# Fitting a nanobody to a charged helical surface

How does a binder grip a surface where nonpolar side chains lie among charges of both signs? It must cover the nonpolar patches without stranding the charged groups that it takes out of water. This is the problem posed by a largely helical site on ribosome hibernation promoting factor from the Bacteroidota/Chlorobiota group.

Target sequence: MNVQVTARRFKAHDSLREYAQNEVSKLERYFDNIIGADVILSFEKPRDSVKTAEISLSVYSKKIIAKESSDDFIKSIDLAVAKLERQLNRYKSKKRDKKRSSSKVLV

Starting nanobody (VHH) of 118 residues: ELQLVESGGGLVQAGGSLTVSCAASGFYFPVRVMGWSRQAPGKERELVAYIDTDGDTNYEDTVKGRFTISRDNAKNTLYLQMNSLKPEDTAMYYCARLGLQGQTVDYWGQGTQVTVSG

This is the structural model for those sequences.
């Protein structure tokens, strides 16, 4: 899927842009039908300790959005991705035949 | 930058105990499902335990009651306490970061060797 990363009114370091793109792209491995994603990184002032990540996933004709703020962009991105994972699970139909959670083996 | 570094492996006699640790960095550890996988000689890698963000644990049947997975979110550290070790537990043990429902490992450490003699 295409992931676009936008830093509002600042220049994000390449490592931060790459982190955002990589973590959001991993959602496609678990959830079908994600067409694309937009990541917006922002804060109001250079000294602002509130660093915001807003991640919008395009799923068919709908958008699923998570917005998280913290003192660190990596933390805000990870919080937003975790929220999107929960939203995607609720959006998905019950197609999986689940075993007991305590004895589930992953591959 | 993203790193999972295992430690604490070694040689132990059958019936003994060992704890392996995983130091995580480069991501926000508290929101990730974490687990331990192992690969025995000539076998495929298998997930043996995972722990979710709420601290709920899951174990593969062959290690239930002997292995305990735990996490310390303040130290970004994952643990596996292994008791009553058997020769068949001999494997390279890998720290793993998982997707939300523990469906797929999305990052592996380099592993730490556990060898059970007996």
């Amino acid at each position: 899927m295409n992931v676009q990363v936008t830093a509002r009114r600042f220049k994000a370091h390449d490592s931060l842009r790459e982190y955002a793109q990589n973590e959001v792209s991993k959602l496609e491995r678990y959830f079908d039908n994600i067409i694309g994603a937009d990541v917006i990184l922002s804060f109001e002032k250079p000294r602002d300790s509130v660093k915001t990540a807003e991640i919008s996933l395009s799923v068919y004709s709908k958008k699923i959005i998570a917005k998280e703020s913290s003192d660190d962009f990596i933390k805000s991105i990870d919080l937003a991705v975790a929220k999107l994972e929960r939203q995607l699970n609720r959006y998905k139909s019950k197609k999986r035949d689940k075993k007991r959670s305590s004895s589930k083996v992953l591959v | 930058e993203l790193q999972l570094v295992e430690s604490g492996g070694g040689l132990v006699q059958a019936g003994g105990s060992l704890t392996v640790s995983c130091a995580a960095s480069g991501f926000y550890f508290p929101v990730r499902v974490m687990g331990w996988s192992r690969q025995a000689p000539g076998k495929e890698r298998e997930l043996v335990a995972y722990i979710d963000t709420d601290g709920d644990t899951n174990y593969e049947d062959t290690v239930k009651g002997r292995f305990t997975i735990s996490r310390d979110n303040a130290k970004n550290t994952l643990y596996l306490q292994m008791n009553s070790l058997k020769p068949e537990d001999t494997a390279m043990y890998y720290c793993a970061r998982l997707g939300l429902q523990g469906q797929t490992v999305d990052y592996w450490g380099q592993g730490t060797q556990v060898t059970v003699s007996g």

All structures and effects on binding here are computed, so they are plausible guesses rather than measurements. Numbering is sequential along each chain and follows no antibody scheme.

In the starting model, the binder's CDR1 loop lays Y28 against target K75, D78 and L79, and V31 against target D78 and A82. Binder R32 and R97 form salt bridges with target E23, although R97 also sits near the like charge of target K26. Further along CDR3, L100 meets target E85 and R86, T104 meets target Y30, and D106 meets target K26.

Each candidate is made from, and compared with, the working design, meaning the best one so far.

## 1. Y28->D

Does Y28->D in CDR1 cost anything in predicted binding?

Yes, a great deal, and the starting design stays. The tyrosine rests against target K75, D78 and L79, with a backbone hydrogen bond to D78. With aspartate, the binder cannot be placed reliably. A short acid probably fails to replace the ring's broad surface, and target D78 may repel it.

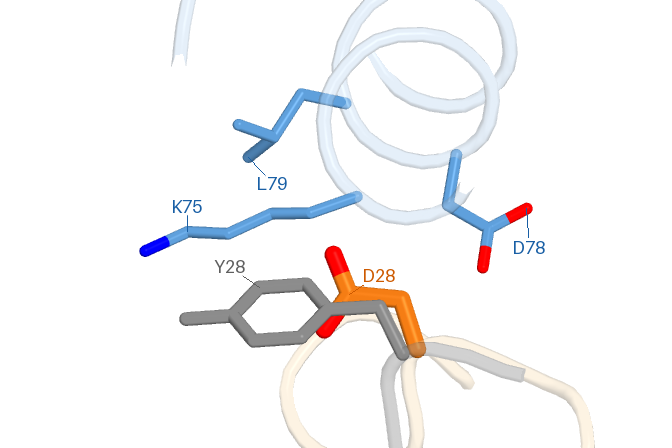
Y28->D near target K75, D78 and L79, with the variant laid onto the earlier pose, the old side chain gray, the new one orange and target residues blue. Only one of the repeated predictions is pictured each time, with dashes for its possible hydrogen bonds; the description keeps to bonds found in a majority of the models.

## 2. Y28->L and D106->I

Suppose Y28->L in CDR1 and D106->I in CDR3 are present. Is this expected to be a poorer binder?

Yes, a far poorer one, so neither is kept. No dependable binding geometry emerges. Leucine is nonpolar but lacks the flat ring that covers target K75, D78 and L79, while isoleucine removes a negative charge beside target K26. Either loss could be responsible.

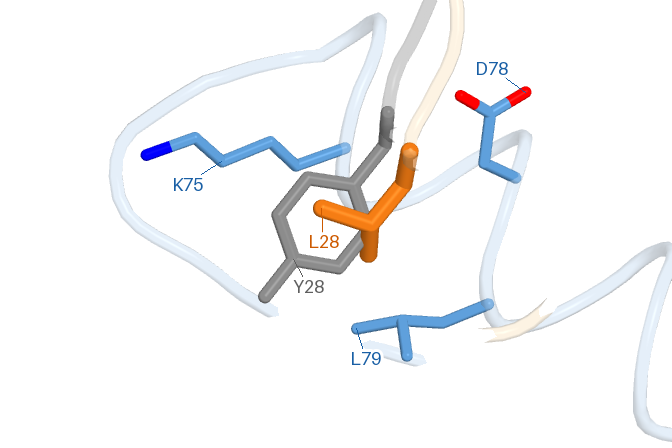
Y28->L with target K75, D78 and L79.

## 3. N58->Q

Is it correct to say that N58->Q in CDR2 outperforms the working design in predicted binding?

No, the two are on par, and the change is not carried forward. Neither amide holds a steady contact with the target. The binder shifts and its R32 gains a salt bridge to target E85, but this brings no clear overall benefit.

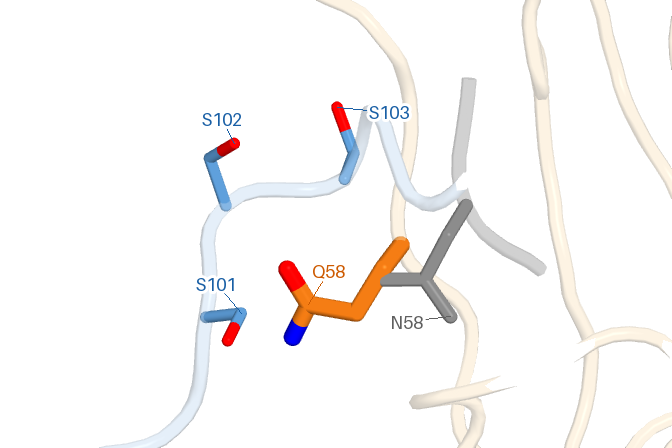
N58->Q with target S101, S102 and S103.

## 4. R32->N

Is R32->N in CDR1 expected to enhance or reduce affinity?

It is expected to reduce it sharply, so arginine stays. Binder R32 pairs with target E23, whereas the asparagine variant has no convincing placement. Asparagine is both shorter and neutral, which suggests that this position needs a positive charge with enough reach to meet the acid.

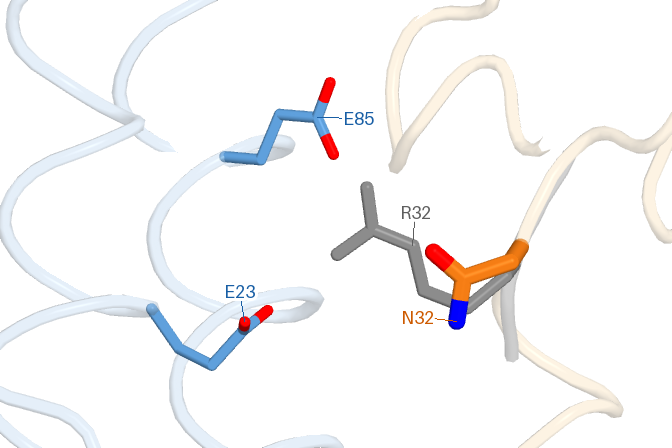
R32->N with target E23 and E85.

## 5. N58->T and L98->W

What is the verdict on N58->T in CDR2 with L98->W in CDR3: tighter, looser or the same?

Much looser, by prediction, and both are dropped. Neither original residue touches the target steadily, yet the variant's binding geometry is uncertain, so lost contacts do not explain the result. Tryptophan might disturb the loop beside binder R97, but its effect cannot be separated from that of threonine.

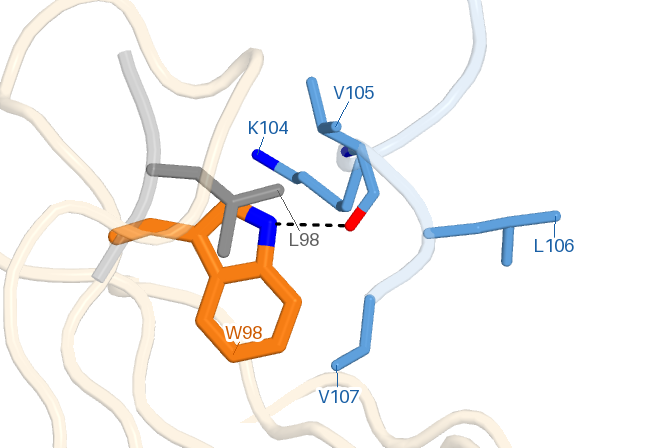
L98->W with target K104, V105, L106 and V107.

## 6. L98->F

Does L98->F alone carry a cost in modelled binding?

Yes, a large one, and leucine remains. Although this CDR3 leucine has no stable target partner, replacing it leaves the binder without a well-defined position. Its role may be indirect: a nonpolar side chain of just this size and shape could help to hold the loop in place.

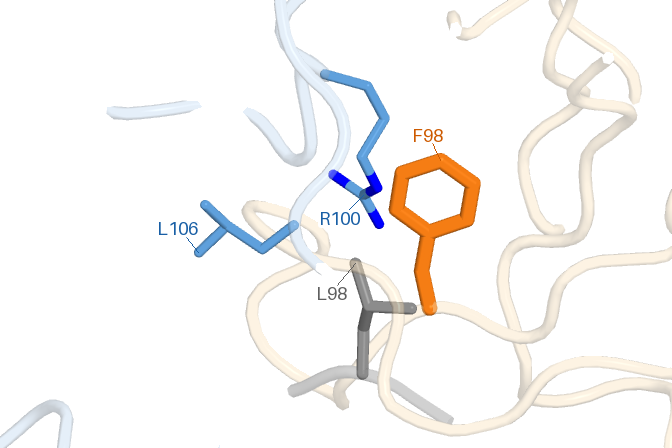
L98->F with target R100 and L106.

## 7. L98->E, G102->R and D106->N

Suppose CDR3 carries L98->E, G102->R and D106->N. Does predicted binding become poorer?

Yes, far poorer, and none is retained. Of the original residues, only D106 has a steady partner, target K26, and the variant cannot be positioned with confidence. Neutralizing that aspartate, charging a nonpolar position and replacing a flexible glycine are all possible causes.

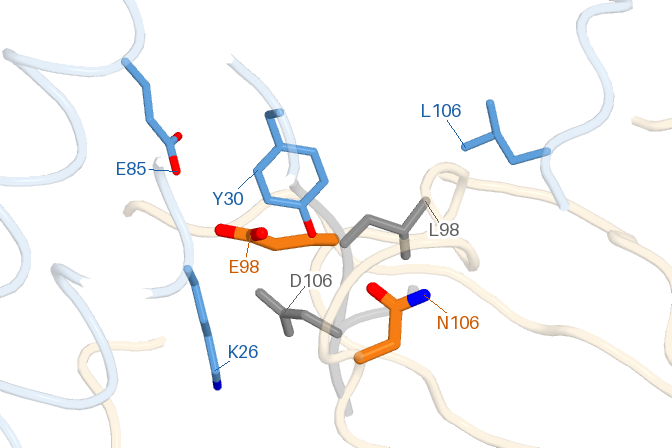
D106->N and L98->E, with the variant laid onto the earlier pose, near target K26, Y30, E85 and L106.

## 8. Y59->L, L98->F and G102->R

Is it fair to say that Y59->L in CDR2, with L98->F and G102->R in CDR3, outperforms the working design?

No, it is predicted to bind far less well and is set aside. None of the replaced residues contacts the target consistently, and the new complex is poorly defined. L98->F is damaging alone in candidate 6 and could suffice here, so little follows about the other two changes.

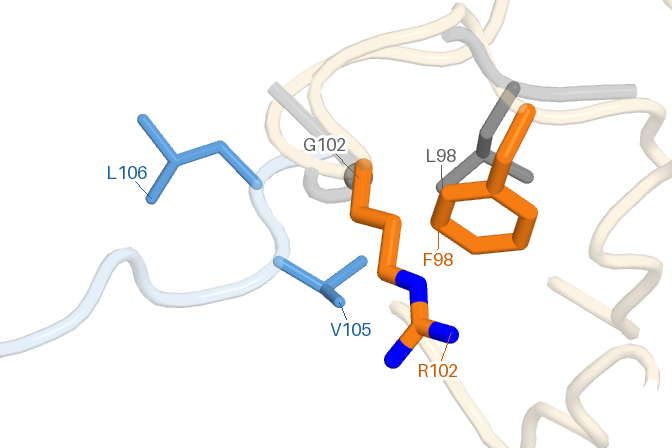
L98->F and G102->R with target V105 and L106.

## 9. F27->K and L100->N

Are F27->K in CDR1 and L100->N in CDR3 expected to raise or lower affinity?

They are expected to lower it greatly, so the working design stands. Binder F27 only grazes target Y19, I74 and D78, while L100 lies against target E85 and R86. The variant finds no trustworthy placement. Both changes give up nonpolar surface, and the ring may also support CDR1, but neither is tested alone.

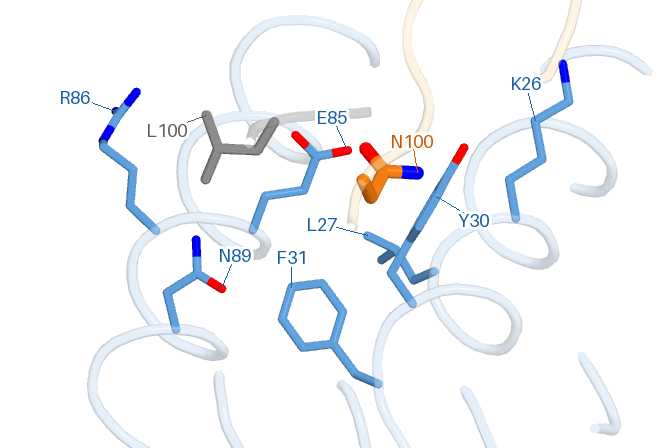
L100->N, with the variant laid onto the earlier pose, among target residues including Y30, E85, R86 and N89.

## 10. G26->Y and L100->Q

With G26->Y in CDR1 and L100->Q in CDR3, is binding tighter, looser or the same?

Tighter in the prediction, and this becomes the working design. Where glycine hardly reaches target Y19 and I74, tyrosine settles against both. Binder Q100 keeps leucine's contact with target E85 but not with R86. The binder shifts, adding a salt bridge from its R32 to target D78 and bringing its Y107 against target K26.

A ring suits the nonpolar patch and an amide suits a charged neighbor, so either change may contribute.

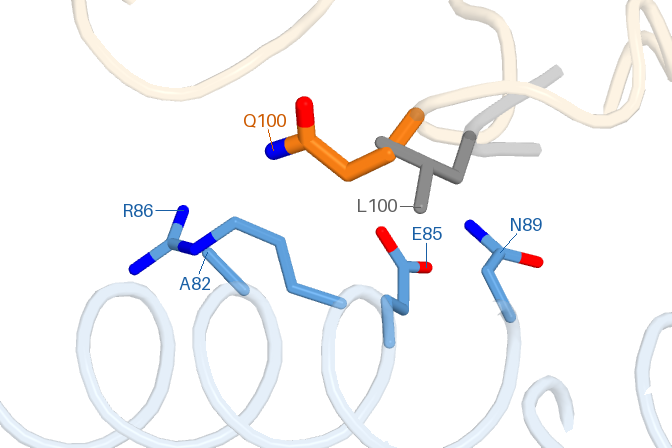
L100->Q with target A82, E85, R86 and N89.

## 11. Y50->E and N58->E

Do Y50->E and N58->E in CDR2 cost any predicted binding?

Yes, much is lost, and both are discarded. Neither position engages the target steadily, before or after. Elsewhere, binder F27 loses its packing with target Y19, binder Y107 leaves target K26, and binder D106 comes near the like charge of target E23. The added acids appear to act indirectly, perhaps by altering how the loops are supported.

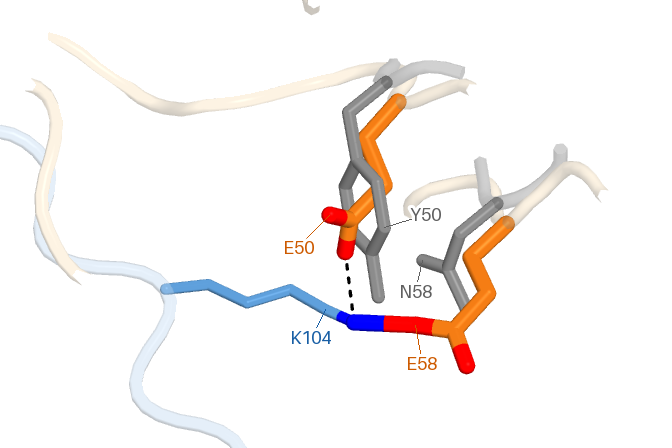
N58->E and Y50->E with target K104.

## 12. Y107->R

Suppose Y107->R is present in CDR3. Is the modelled binder a poorer one?

Yes, by a wide margin, so tyrosine stays. Its ring lies against target K26, while arginine finds no lasting contact. An aromatic face can accommodate both the hydrocarbon stem and the charge of a lysine, whereas another positive side chain is probably unwelcome there.

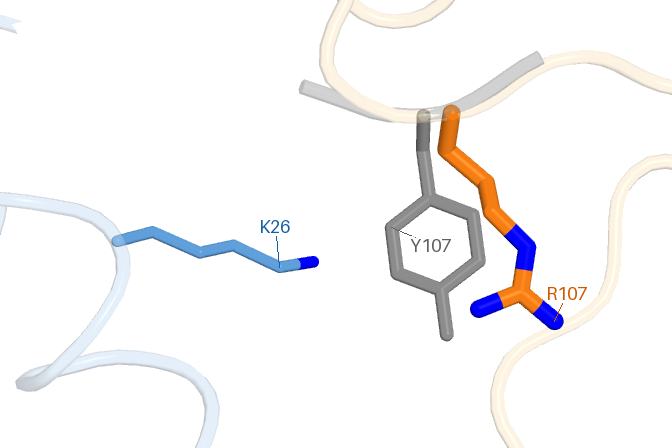
Y107->R with target K26.

## 13. Y26->F

Is it correct that Y26->F in CDR1 outperforms the working design?

Yes, it is predicted to bind better and is carried forward. The local contacts do not explain this, since phenylalanine touches target Y19 and I74 more lightly than tyrosine does. The gain may arise in CDR3, where Q100 now meets target Y30 and T104 meets target R29, even though binder D106 lies near the like charge of target E23.

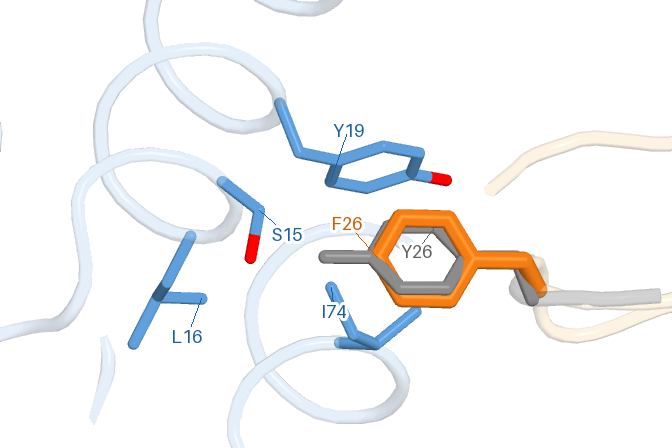
Y26->F with target S15, L16, Y19 and I74.

## 14. G99->L and Q101->I

Are G99->L and Q101->I in CDR3 expected to enhance or reduce affinity?

A large reduction is expected, and neither is kept. Both original residues merely brush the target. Now leucine presses against target Y30, and isoleucine meets target Y30 and N89, with a backbone hydrogen bond to Y30.

However, the binder shifts. Its Q100 loses target Y30, its T104 loses target R29, and its D106 trades a salt bridge with target R29 for one with K26. Binder R97 also approaches that positive lysine. The new packing seems not to repay the rearrangement.

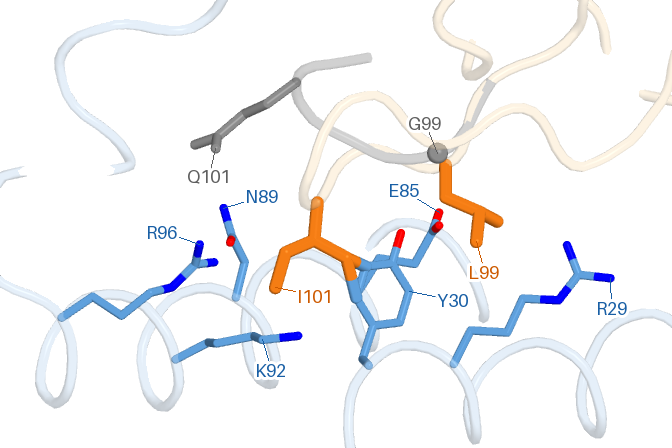
Q101->I and G99->L, with the old binder laid onto the new pose, near target residues including R29, Y30 and N89.

## 15. F26->Y, R32->K and Q103->R

What is the verdict on F26->Y and R32->K in CDR1 with Q103->R in CDR3: tighter, looser or the same?

Tighter, as computed, and all three enter the working design. In a shifted pose, binder Y26 again lies against target Y19 and I74. Binder K32 keeps arginine's salt bridges to target E23 and D78, gives up the one to E85, and nestles against D78. Position 103 exchanges glancing contacts with target K92 and L106 for equally light ones with V105 and V107.

Lysine may fit between the acids more snugly, but no single change can take the credit.

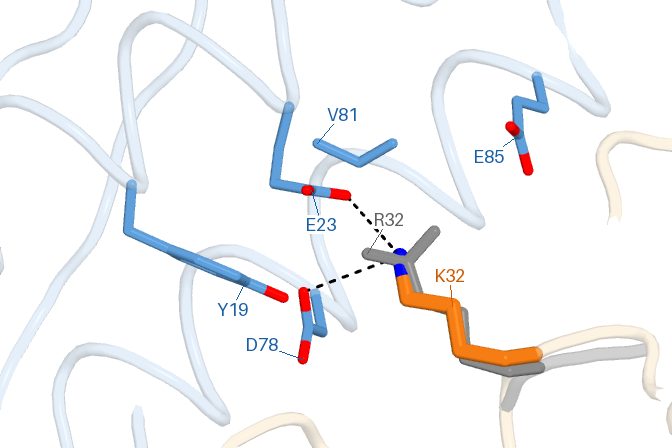
R32->K with target Y19, E23, D78, V81 and E85.

## 16. G99->R, G102->I and R103->I

Do G99->R, G102->I and R103->I in CDR3 cost anything in expected binding?

Yes, the loss is large, and the working design is unchanged. Binder R99 and I102 lean on target Y30, which the glycines engage faintly or not at all. R99 also pairs with target E85 and binder Q101 reaches target N89, while I103 has no steady partner.

As the pose moves, however, binder V31 loses target A82, and binder K32 loses both its packing and its salt bridge with target D78. As in candidate 14, extra bulk in this loop may win contacts at the expense of more useful ones.

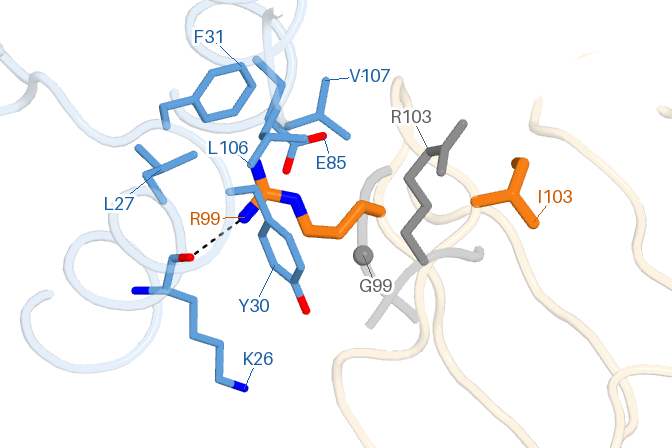
G99->R and R103->I with target residues including Y30, E85, L106 and V107.

## 17. Y26->G, Q100->L and T104->Y

Suppose Y26->G in CDR1 joins Q100->L and T104->Y in CDR3. Is a poorer binder predicted?

Yes, a poorer one, and it is not adopted. In place of glutamine's hydrogen bond to target E85, binder L100 rests against target Y30 and E85, with a backbone hydrogen bond to the latter. Binder Y104, unlike threonine, meets target Y30 and L106 and hydrogen-bonds to the backbone of target K26. Binder Q101 and R103 also gain partners.

Yet glycine largely uncovers target Y19 and I74, and in the shifted pose binder K32 loses target D78 and binder R97 loses its hydrogen bond to target Y19. These losses plausibly outweigh the gains.

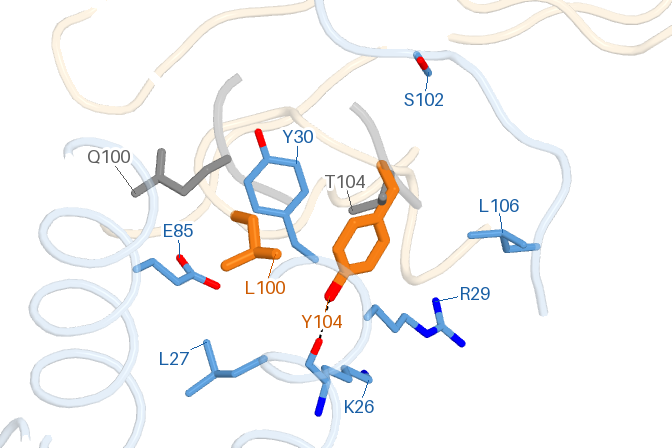
Q100->L and T104->Y, with the old binder laid onto the new pose, near target residues including K26, Y30, E85 and L106.

## 18. Y28->T

Is it accurate to say that Y28->T in CDR1 outperforms the working design?

No, its predicted binding is far weaker, and tyrosine is retained. Without the ring across target K75, D78 and L79, the binder has no reliable placement. Threonine is neutral, so charge repulsion cannot explain every loss at this position. What aspartate, leucine and threonine all lack is a broad aromatic face.

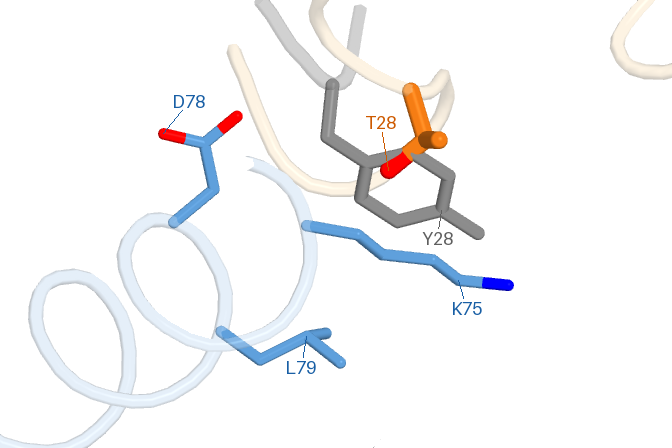
Y28->T with target K75, D78 and L79.

## 19. V105->W

Does V105->W in the binder's CDR3 give tighter, looser or the same binding?

Looser, according to the prediction, so valine stays. Neither side chain makes a persistent target contact, and the interface offers no explanation. The larger ring may crowd the binder's own loop.

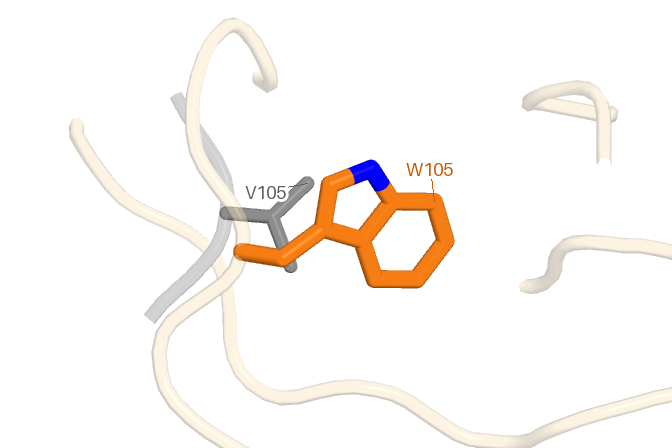
V105->W, with no target residue close enough to be drawn.

## What this target wants from a binder

The best design overall is candidate 15, which differs from the start by G26->Y, R32->K, L100->Q and Q103->R. It is predicted to bind far better than the start, and its interface is modelled with confidence.

Final sequence: ELQLVESGGGLVQAGGSLTVSCAASYFYFPVKVMGWSRQAPGKERELVAYIDTDGDTNYEDTVKGRFTISRDNAKNTLYLQMNSLKPEDTAMYYCARLGQQGRTVDYWGQGTQVTVSG

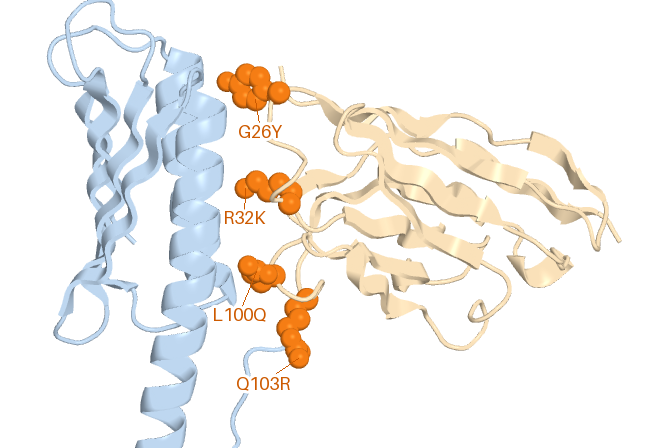
The whole final complex, with the target pale blue, the binder pale orange and side chains that differ from the start as orange spheres.

In CDR1, the predictions favor tyrosine at 28 across target K75, D78 and L79, and an aromatic ring at 26 beside target Y19 and I74. Phenylalanine wins the direct comparison at 26, although the best design carries tyrosine. Position 32 favors a long, positive side chain that reaches target E23 and D78. Binder V31, never varied, adds compact nonpolar contact with target D78 and A82.

In CDR3, the favored design pairs R97, also never varied, with target E23 and Y19, and offers the amide of Q100 to target E85. Binder Y107 lies against target K26 and hydrogen-bonds to target E23. Binder D106 also meets target K26, but it sits near the acidic E23 and its own value is never isolated.

The predictions argue against removing the rings at binder positions 28 and 107, putting a short neutral residue at 32, or enlarging binder L98 and V105, even though those two lack steady target contacts. They also disfavor combinations that add acids to CDR2 or bulk at binder G99 and G102. New contacts around target Y30 appear to be a poor trade when they displace the packing and salt bridges already in place.